The problem here is to cover a long stretch of helical surface with a small protein, burying exposed hydrocarbon while giving the polar groups nearby partners as good as the water they lose. The target is a methyl-accepting transducer domain-containing protein from Burkholderiales, possibly just one domain of it, and the binder is a 63-residue minibinder. All structures and changes in binding described here are computed, not measured.

Target sequence: MHEVVRTFERWEQEMHHLLAHNREMHSRNEEFASIVEQVVIVALNASIEAARAGEHGRGFGVVAAEIRNLAGRAERLSKEYRANLYKNDMITTATFQDLQAGSKMITSAISGLDLMSNRARDSVGALES

Starting binder: MSIIDRLIKKLEKAGEYNPIFSLAAELVKKLKDLDEDAAEELIEEFAEENDDDDLDDFFDFLD

This is the structural model for those sequences.
């Protein structure tokens, strides 16, 4: 009985750690997404500036366009990472809820068996009287 | 020094000439903090698509 309860307590603690880790990763990804948005805007402006600079702006314009392209890929990666973190949150939460429900079902079943054992013992005692 | 760390240093130096490069360096740093393996893959793809020596020449010119 107490070994089952200790096992569930350990699993619950592990699930809490996973949820906390996922929240931290969400926060880091949101900071990343914010920088991506800034880069996209500034890279567009830099491409315009490079076009105005003539021949000296040609190399700068190439680099600015490639930075904008990099930011676009980073944006797609951030959206994919957010989706994965959301999926992990859903799986972890569902697992935690199933674990809690399973613990309650096992505890109730054991209590029911204990009640049945007491009734059987009392019935034997009455026959012996 | 890793390829991604070298890129960060080049972008930070180029940032002295235009702030877009400083922002790009922050982008790469944040990506590295988030997932270093994904950061390296993205930078390798970036380098492959920029098979043009103009990018390297531009950063070398700024030196």
């Amino acid at each position: 009985m107490h070994e089952v309860v200790r096992t569930f307590e350990r699993w619950e603690q592990e699930m809490h750690h996973l949820l906390a880790h996922n929240r931290e990763m969400h926060s880091r990804n949101e900071e990343f997404a914010s920088i991506v948005e800034q880069v996209v805007i500034v890279a567009l402006n830099a491409s315009i500036e490079a076009a105005r600079a003539g021949e000296h702006g040609r190399g700068f314009g190439v680099v600015a366009a490639e930075i904008r392209n990099l930011a676009g890929r980073a944006e797609r990666l951030s959206k994919e990472y957010r989706a994965n973190l959301y999926k992990n949150d859903m799986i972890t939460t569902a697992t935690f809820q199933d674990l809690q429900a399973g613990s309650k079902m096992i505890t109730s079943a054991i209590s029911g068996l204990d009640l049945m054992s007491n009734r059987a013992r009392d019935s034997v005692g009455a026959l012996e009287s | 020094m890793s390829i991604i760390d070298r890129l960060i240093k080049k972008l930070e130096k180029a940032g002295e000439y235009n702030p877009i490069f400083s922002l790009a360096a922050e982008l790469v740093k944040k990506l590295k903090d988030l997932d270093e393996d994904a950061a390296e893959e993205l930078i390798e793809e970036f380098a492959e698509e920029n098979d043009d020596d103009d990018l390297d020449d531009f950063f070398d010119f700024l030196d």

Each variant is built on, and compared with, the best design so far, called the parent. Mutated residues always belong to the binder, and the residues they touch belong to the target. The starting design has no reliably modelled position on the target.

The first variant has valine in place of Ile20 and phenylalanine in place of Glu26, both in the binder's second helix and neither with assignable contacts. It is predicted to bind more weakly. Its placement is just as uncertain, so the structure offers no explanation.

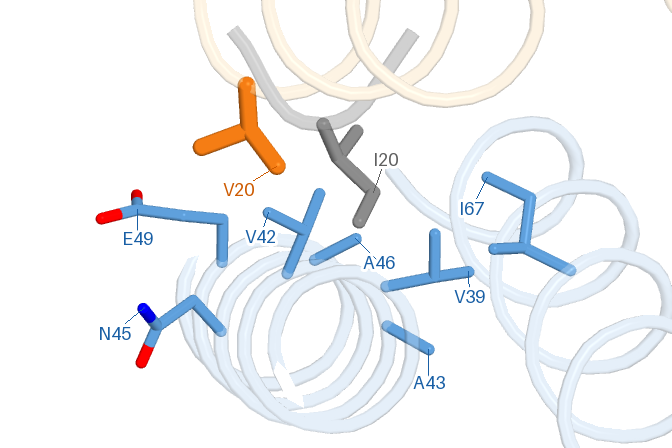
Valine in place of Ile20 near target Val42, Ala43 and Ile67, with the old side chain gray, the new one orange and target residues blue. Throughout, dashed lines are the polar contacts of just the one model drawn; a bond that most other predictions lack is treated as absent in the text.

Next comes tryptophan in place of Phe46, in the third helix, again with no known contacts. Predicted binding is greatly improved, and this becomes the parent. The binder now settles into a definite position, with Trp46 lying against Glu66, Asn69, Leu70 and Arg73 and hydrogen bonding to the Glu66 backbone. Indole probably suits this partly polar patch because it combines a broad face with an NH donor, which phenylalanine lacks.

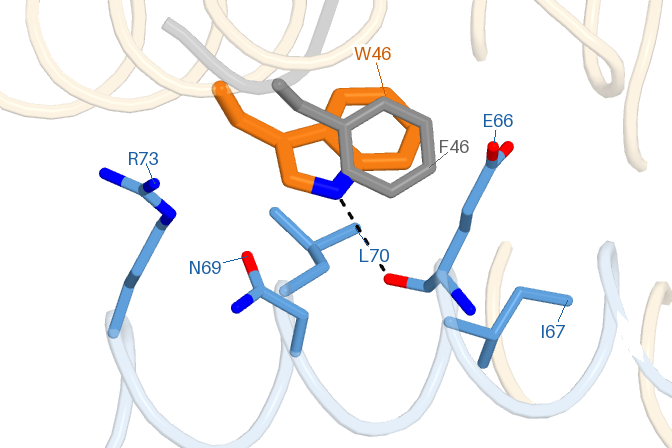
Tryptophan in place of Phe46, with target Glu66, Asn69, Leu70 and Arg73.

Isoleucine in place of Ala24, which rests on Ile67, is paired with aspartate in place of Glu49, which forms a salt bridge with Arg73. The pair is predicted to be very harmful, and the binder's placement becomes uncertain. Isoleucine may crowd a tight spot, or the shorter acid may fall short of the arginine.

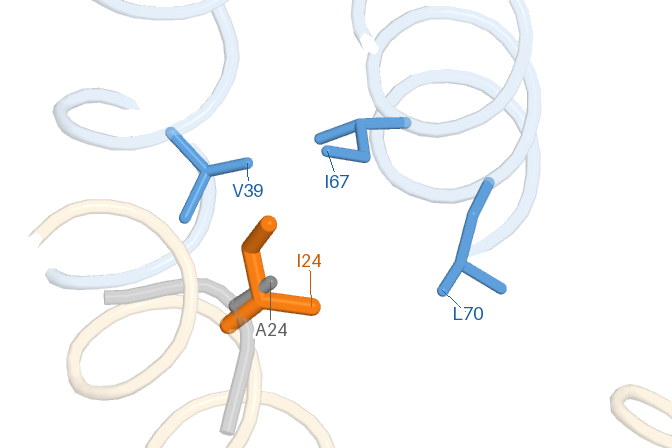
Isoleucine in place of Ala24, with target Val39, Ile67 and Leu70.

Serine in place of Ile20 changes a side chain nestled among Val42, Ala43, Phe60 and Ile67. This variant is predicted to bind much more weakly and has no dependable binding mode. A small hydroxyl group is presumably a poor exchange for hydrocarbon in such a greasy pocket.

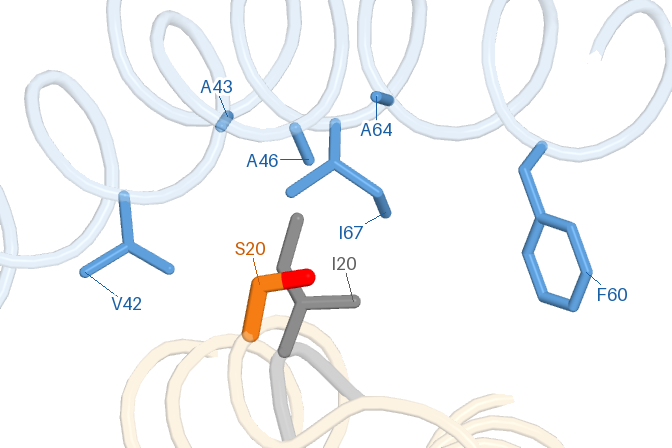
Serine in place of Ile20, with target Val42, Ala43, Phe60 and Ile67.

The next variant carries tyrosine in place of both Leu27 and Leu34, and leucine in place of Asn50. Leu27 sits among Phe32, Ile35, Val36, Val39 and Ala71; Leu34 meets Arg28, Asn29, Phe32 and Tyr81; and Asn50, in a loop, touches Glu66. Predicted binding is sharply reduced, with no clear docking. The rings may overfill spaces that fit leucine, though no mutation can be singled out.

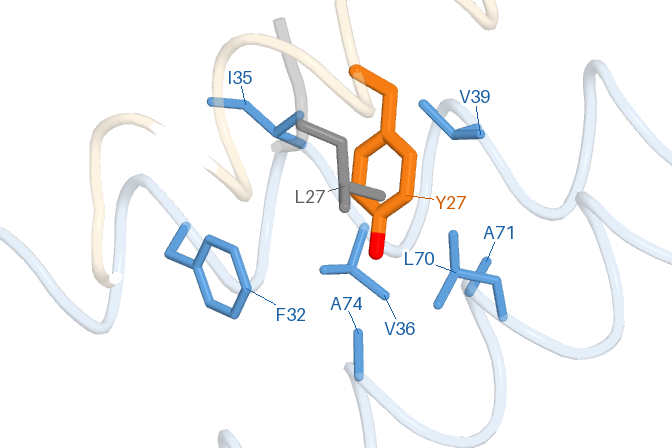
Tyrosine in place of Leu27, with target Phe32, Ile35, Val36, Val39 and Ala71.

Methionine in place of Leu27, in that same hydrophobic cluster, comes with phenylalanine in place of Leu42, which contacts Arg73 and Leu77, and glycine in place of Asp54, which lies on Val62 near the like charge of Glu66. Together they are predicted to be very harmful, leaving the complex ill-defined. Any relief of repulsion may be outweighed by altered packing, or by glycine loosening the fourth helix.

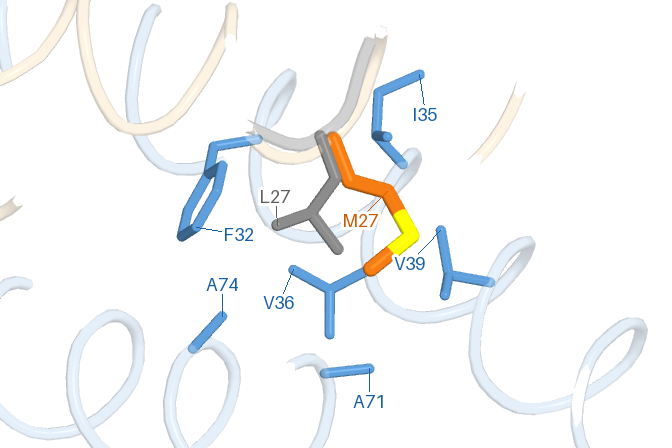
Methionine in place of Leu27, overlaid on the parent's pose, with target Phe32, Val36 and Val39.

Isoleucine in place of Leu27 is combined with glutamate in place of Trp46 and aspartate in place of Glu49, touching the hydrophobic cluster, the indole's patch and the Arg73 salt bridge at once. The variant is predicted to bind far more weakly and cannot be placed reliably. Trading the indole for an acid beside Glu66 is a plausible cause.

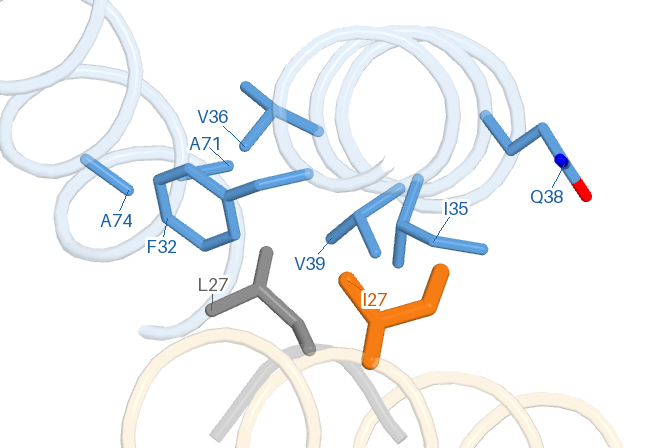
Isoleucine in place of Leu27, overlaid on the parent's pose, with target Phe32, Ile35 and Val39.

Another variant has aspartate in place of Ile20 in the greasy pocket, phenylalanine in place of Trp46, and aspartate in place of Leu55, which leans on Glu66. Predicted binding is greatly reduced, and the arrangement is unresolved. Each change has a likely cost: a buried charge, a missing hydrogen bond, and an acid facing an acid.

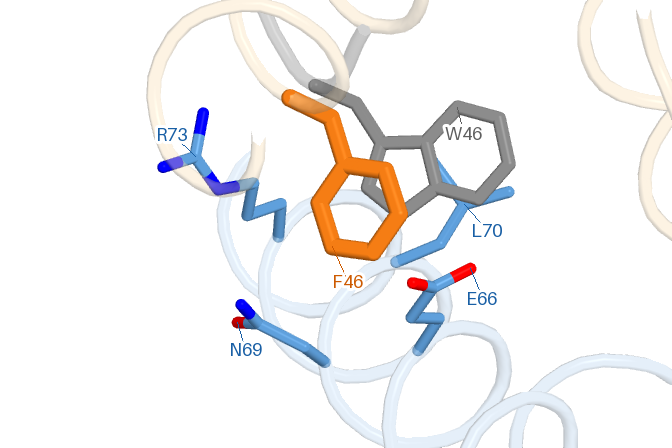
Phenylalanine in place of Trp46, with target Glu66, Asn69, Leu70 and Arg73.

Phenylalanine in place of Leu34, beside Phe32 and Tyr81, and tryptophan in place of Leu55, beside Glu66, enlarge opposite ends of the interface. The combination is predicted to be very harmful, with no trustworthy model of the complex. One ring may simply not fit, but this variant cannot say which.

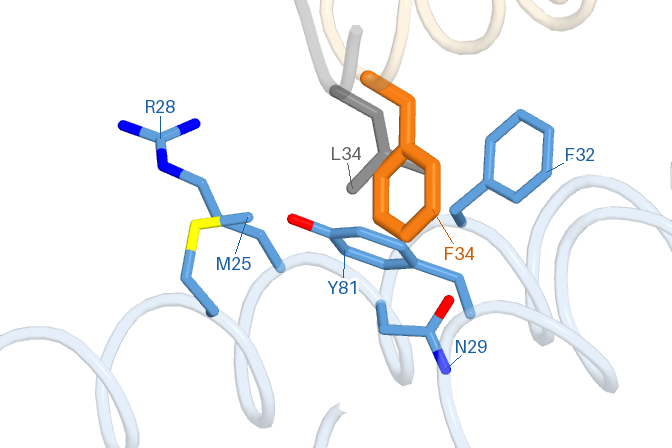
Phenylalanine in place of Leu34, with target Arg28, Asn29, Phe32 and Tyr81.

Isoleucine in place of Phe21 alters a contact with Phe60, Val63 and Ile67, while leucine in place of Asp35 replaces a loop residue that hydrogen bonds to Tyr81. This variant is predicted to bind much more weakly, in no settled orientation. Isoleucine offers less surface than the ring and leucine cannot accept the hydrogen bond, so either could be responsible.

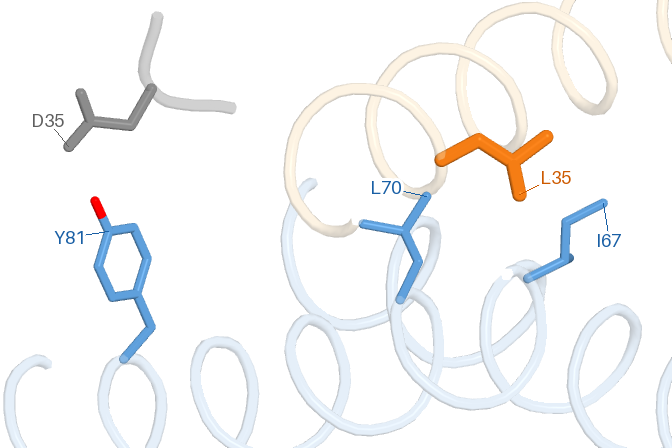
Leucine in place of Asp35, overlaid on the parent's pose, with target Ile67, Leu70 and Tyr81.

Arginine in place of Glu45 reverses a charge on the third helix that only grazes Arg73. Predicted binding is strongly reduced, and the position on the target becomes doubtful. So slight a contact hardly explains this, but charge acts at a distance, and the two arginines may repel.

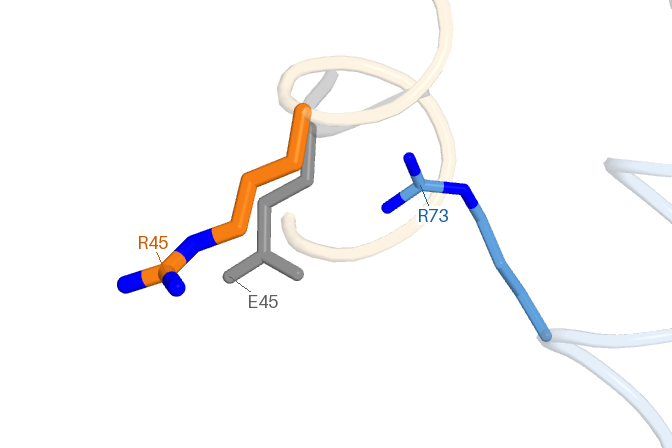
Arginine in place of Glu45, with target Arg73.

Tyrosine in place of Ile20, in the pocket by Val42 and Ala43, accompanies leucine in place of Phe58, which rests on Val63. These mutations are predicted to be very harmful and leave the docking uncertain. Tyrosine may be too large for the pocket, or leucine too small to replace the ring.

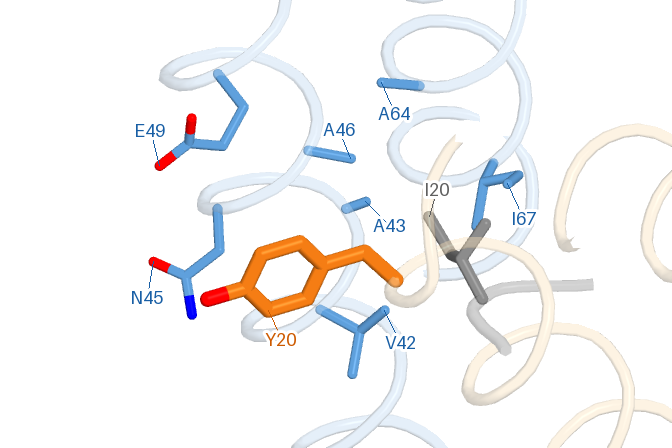
Tyrosine in place of Ile20, with target Val42, Ala43, Ala46 and Ile67.

Aspartate in place of Ala38, which brushes Leu77 and Tyr81, is tried with phenylalanine in place of Trp46, the partner of the Glu66 backbone. The variant is predicted to bind far more weakly and lacks a convincing placement. Restoring the starting residue at 46 could be enough to explain that, so little is learned about position 38.

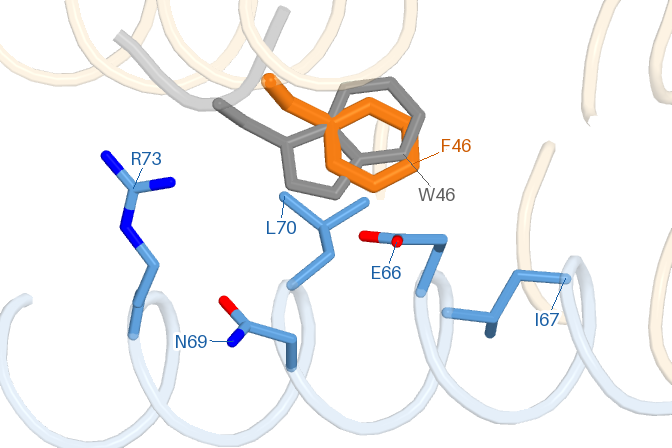
Phenylalanine in place of Trp46, with target Glu66, Ile67, Leu70 and Arg73.

Tyrosine in place of Asp35 and valine in place of Ala38, both next to Tyr81, join threonine in place of Ile43, which touches Leu70. Predicted binding is much reduced, with no firm orientation. Crowding around Tyr81 is possible, as is weaker helix formation by valine and threonine.

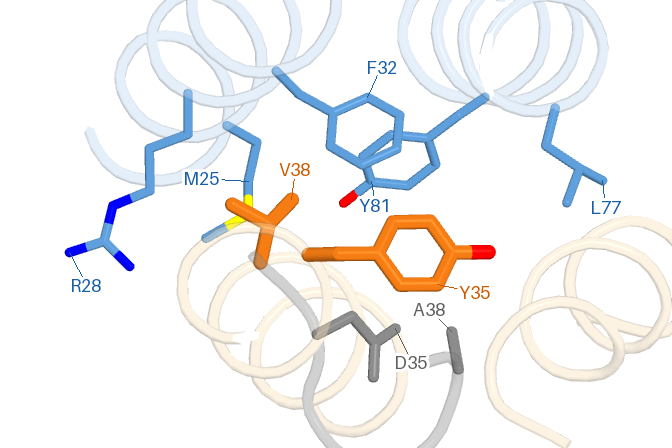
Tyrosine in place of Asp35 and valine in place of Ala38, with target Phe32, Leu77 and Tyr81.

Leucine in place of Trp46 changes only the residue spanning Glu66, Asn69, Leu70 and Arg73. The mutation is predicted to be very harmful, and the defined binding mode disappears. As with phenylalanine, hydrophobicity alone seems insufficient without the indole's breadth or its donor.

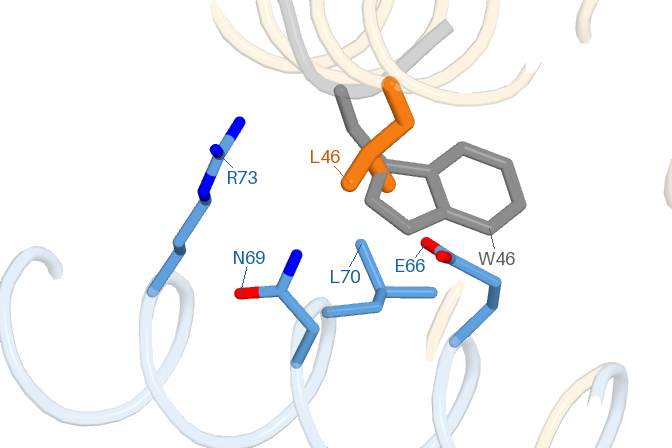
Leucine in place of Trp46, with target Glu66, Asn69, Leu70 and Arg73.

Lysine in place of Leu23 puts a charge where the second helix meets Gln38, Val39 and Val42. This variant is predicted to bind much more weakly, and its contacts cannot be assigned. The valines offer an ammonium group nothing in return for shedding water, which is the likely cost.

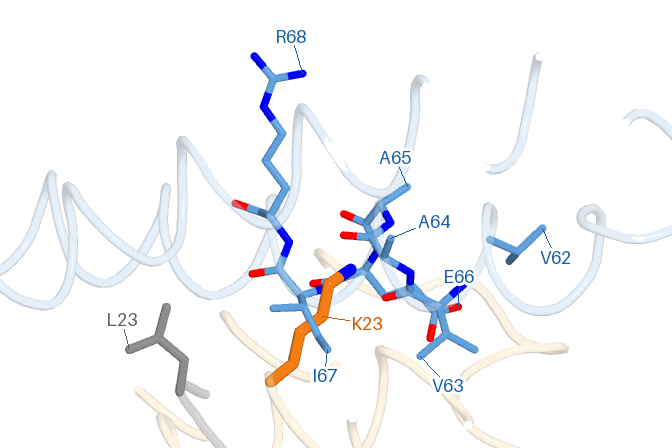
Lysine in place of Leu23, overlaid on the parent's pose, with target Val63, Glu66 and Ile67.

Lysine in place of Glu26, which scarcely reaches Ile35, is paired with phenylalanine in place of Leu55, the neighbor of Glu66. Predicted binding is improved, and both mutations join Trp46 in the new parent. Lys26 now lies against Ile35, and Phe55 reaches Val63 as well as Glu66. Both seem to cover more hydrocarbon at the rim, though their shares cannot be separated.

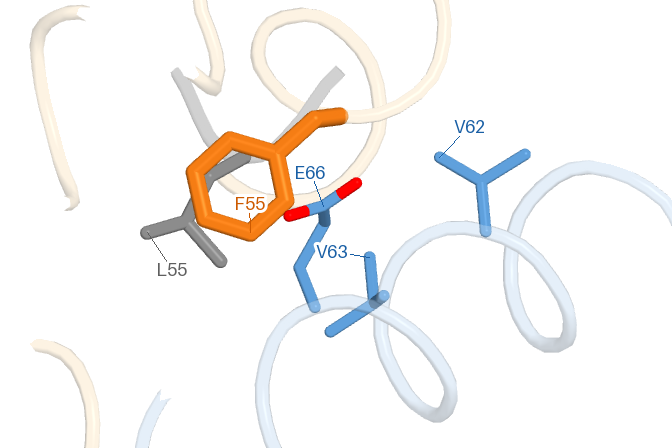
Phenylalanine in place of Leu55, with target Val62, Val63 and Glu66.

Tyrosine in place of Lys30, which forms a salt bridge with Glu31 and touches Ile35, comes with phenylalanine in place of Asn50, beside Glu66. The variant is predicted to bind far more weakly. Yet it stays docked: Tyr30 contacts Arg28, Phe32 and Ile35 and hydrogen bonds to Glu31, Phe50 adds Val63, and the binder gains contacts elsewhere with Leu70 and Arg28. The extra packing does not account for the result; losing the salt bridge may.

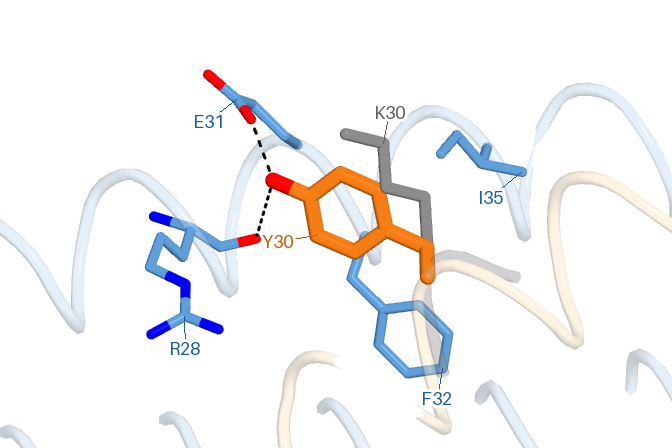
Tyrosine in place of Lys30, with target Arg28, Glu31, Phe32 and Ile35.

Valine in place of Ile20, in the greasy pocket, is combined with tyrosine in place of Asp33, which just skims Arg28, and tryptophan in place of Phe55, which lies on Val63 and Glu66. This variant is predicted to bind more tightly and becomes the parent. Tyr33 rests on Arg28, bonds to it through its own backbone, and hydrogen bonds to Glu24. Trp55 covers Val63 and Ile67 and hydrogen bonds to Glu66. Val20 keeps Val42 and Ala43 but gives up Phe60 and Ile67; elsewhere, binder Leu27 gains Ala74 and binder Ile43 leaves Leu70. The rings plausibly supply the gain, though nothing isolates them. Val20 and Trp55 each appeared earlier in variants predicted to bind more weakly, so accompanying mutations or the parent seem to matter.

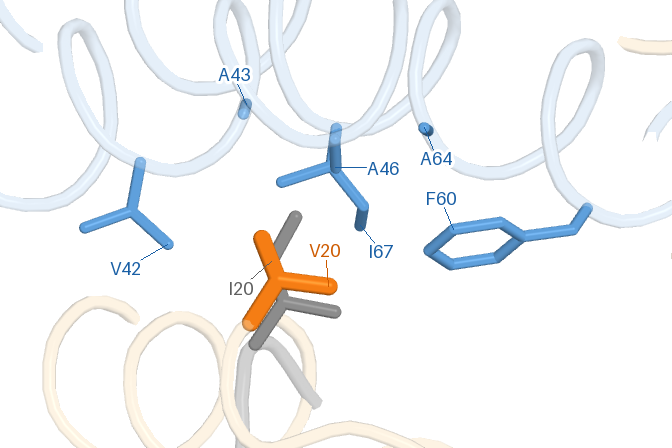
Valine in place of Ile20, with target Val42, Ala43, Phe60 and Ile67.

That variant is the best overall, carrying Val20, Lys26, Tyr33, Trp46 and Trp55. It has a confidently modelled interface and is predicted to bind far more tightly than the starting design.

Final binder: MSIIDRLIKKLEKAGEYNPVFSLAAKLVKKLKYLDEDAAEELIEEWAEENDDDDWDDFFDFLD

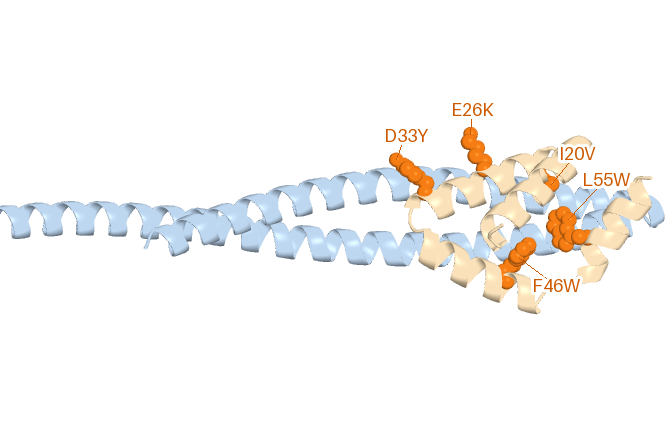
The final complex, with the target pale blue, the binder pale orange and side chains that differ from the start as orange spheres.

The predictions favor, above all, tryptophan at binder position 46, covering target Leu70 and bonding to the Glu66 backbone. They also favor a hydrophobic stripe along the second helix: isoleucine or valine at 20 against target Val42 and Ala43, leucine at 23 against Val39, and, on evidence from combined mutations, Phe21, Ala24, Leu27 and Leu34 left as they are.

At the edges, the preferred designs pair binder Lys30 with target Glu31, binder Glu49 with target Arg73, and binder Asp35 with target Tyr81. They also have lysine at 26 and aromatic hydrogen-bond donors at 33 and 55, facing target Glu24 and Glu66, although these arrive only in combination. The predictions argue against serine at 20, lysine at 23, arginine at 45, and phenylalanine or leucine at 46, and they caution against giving up a salt bridge merely to gain packing.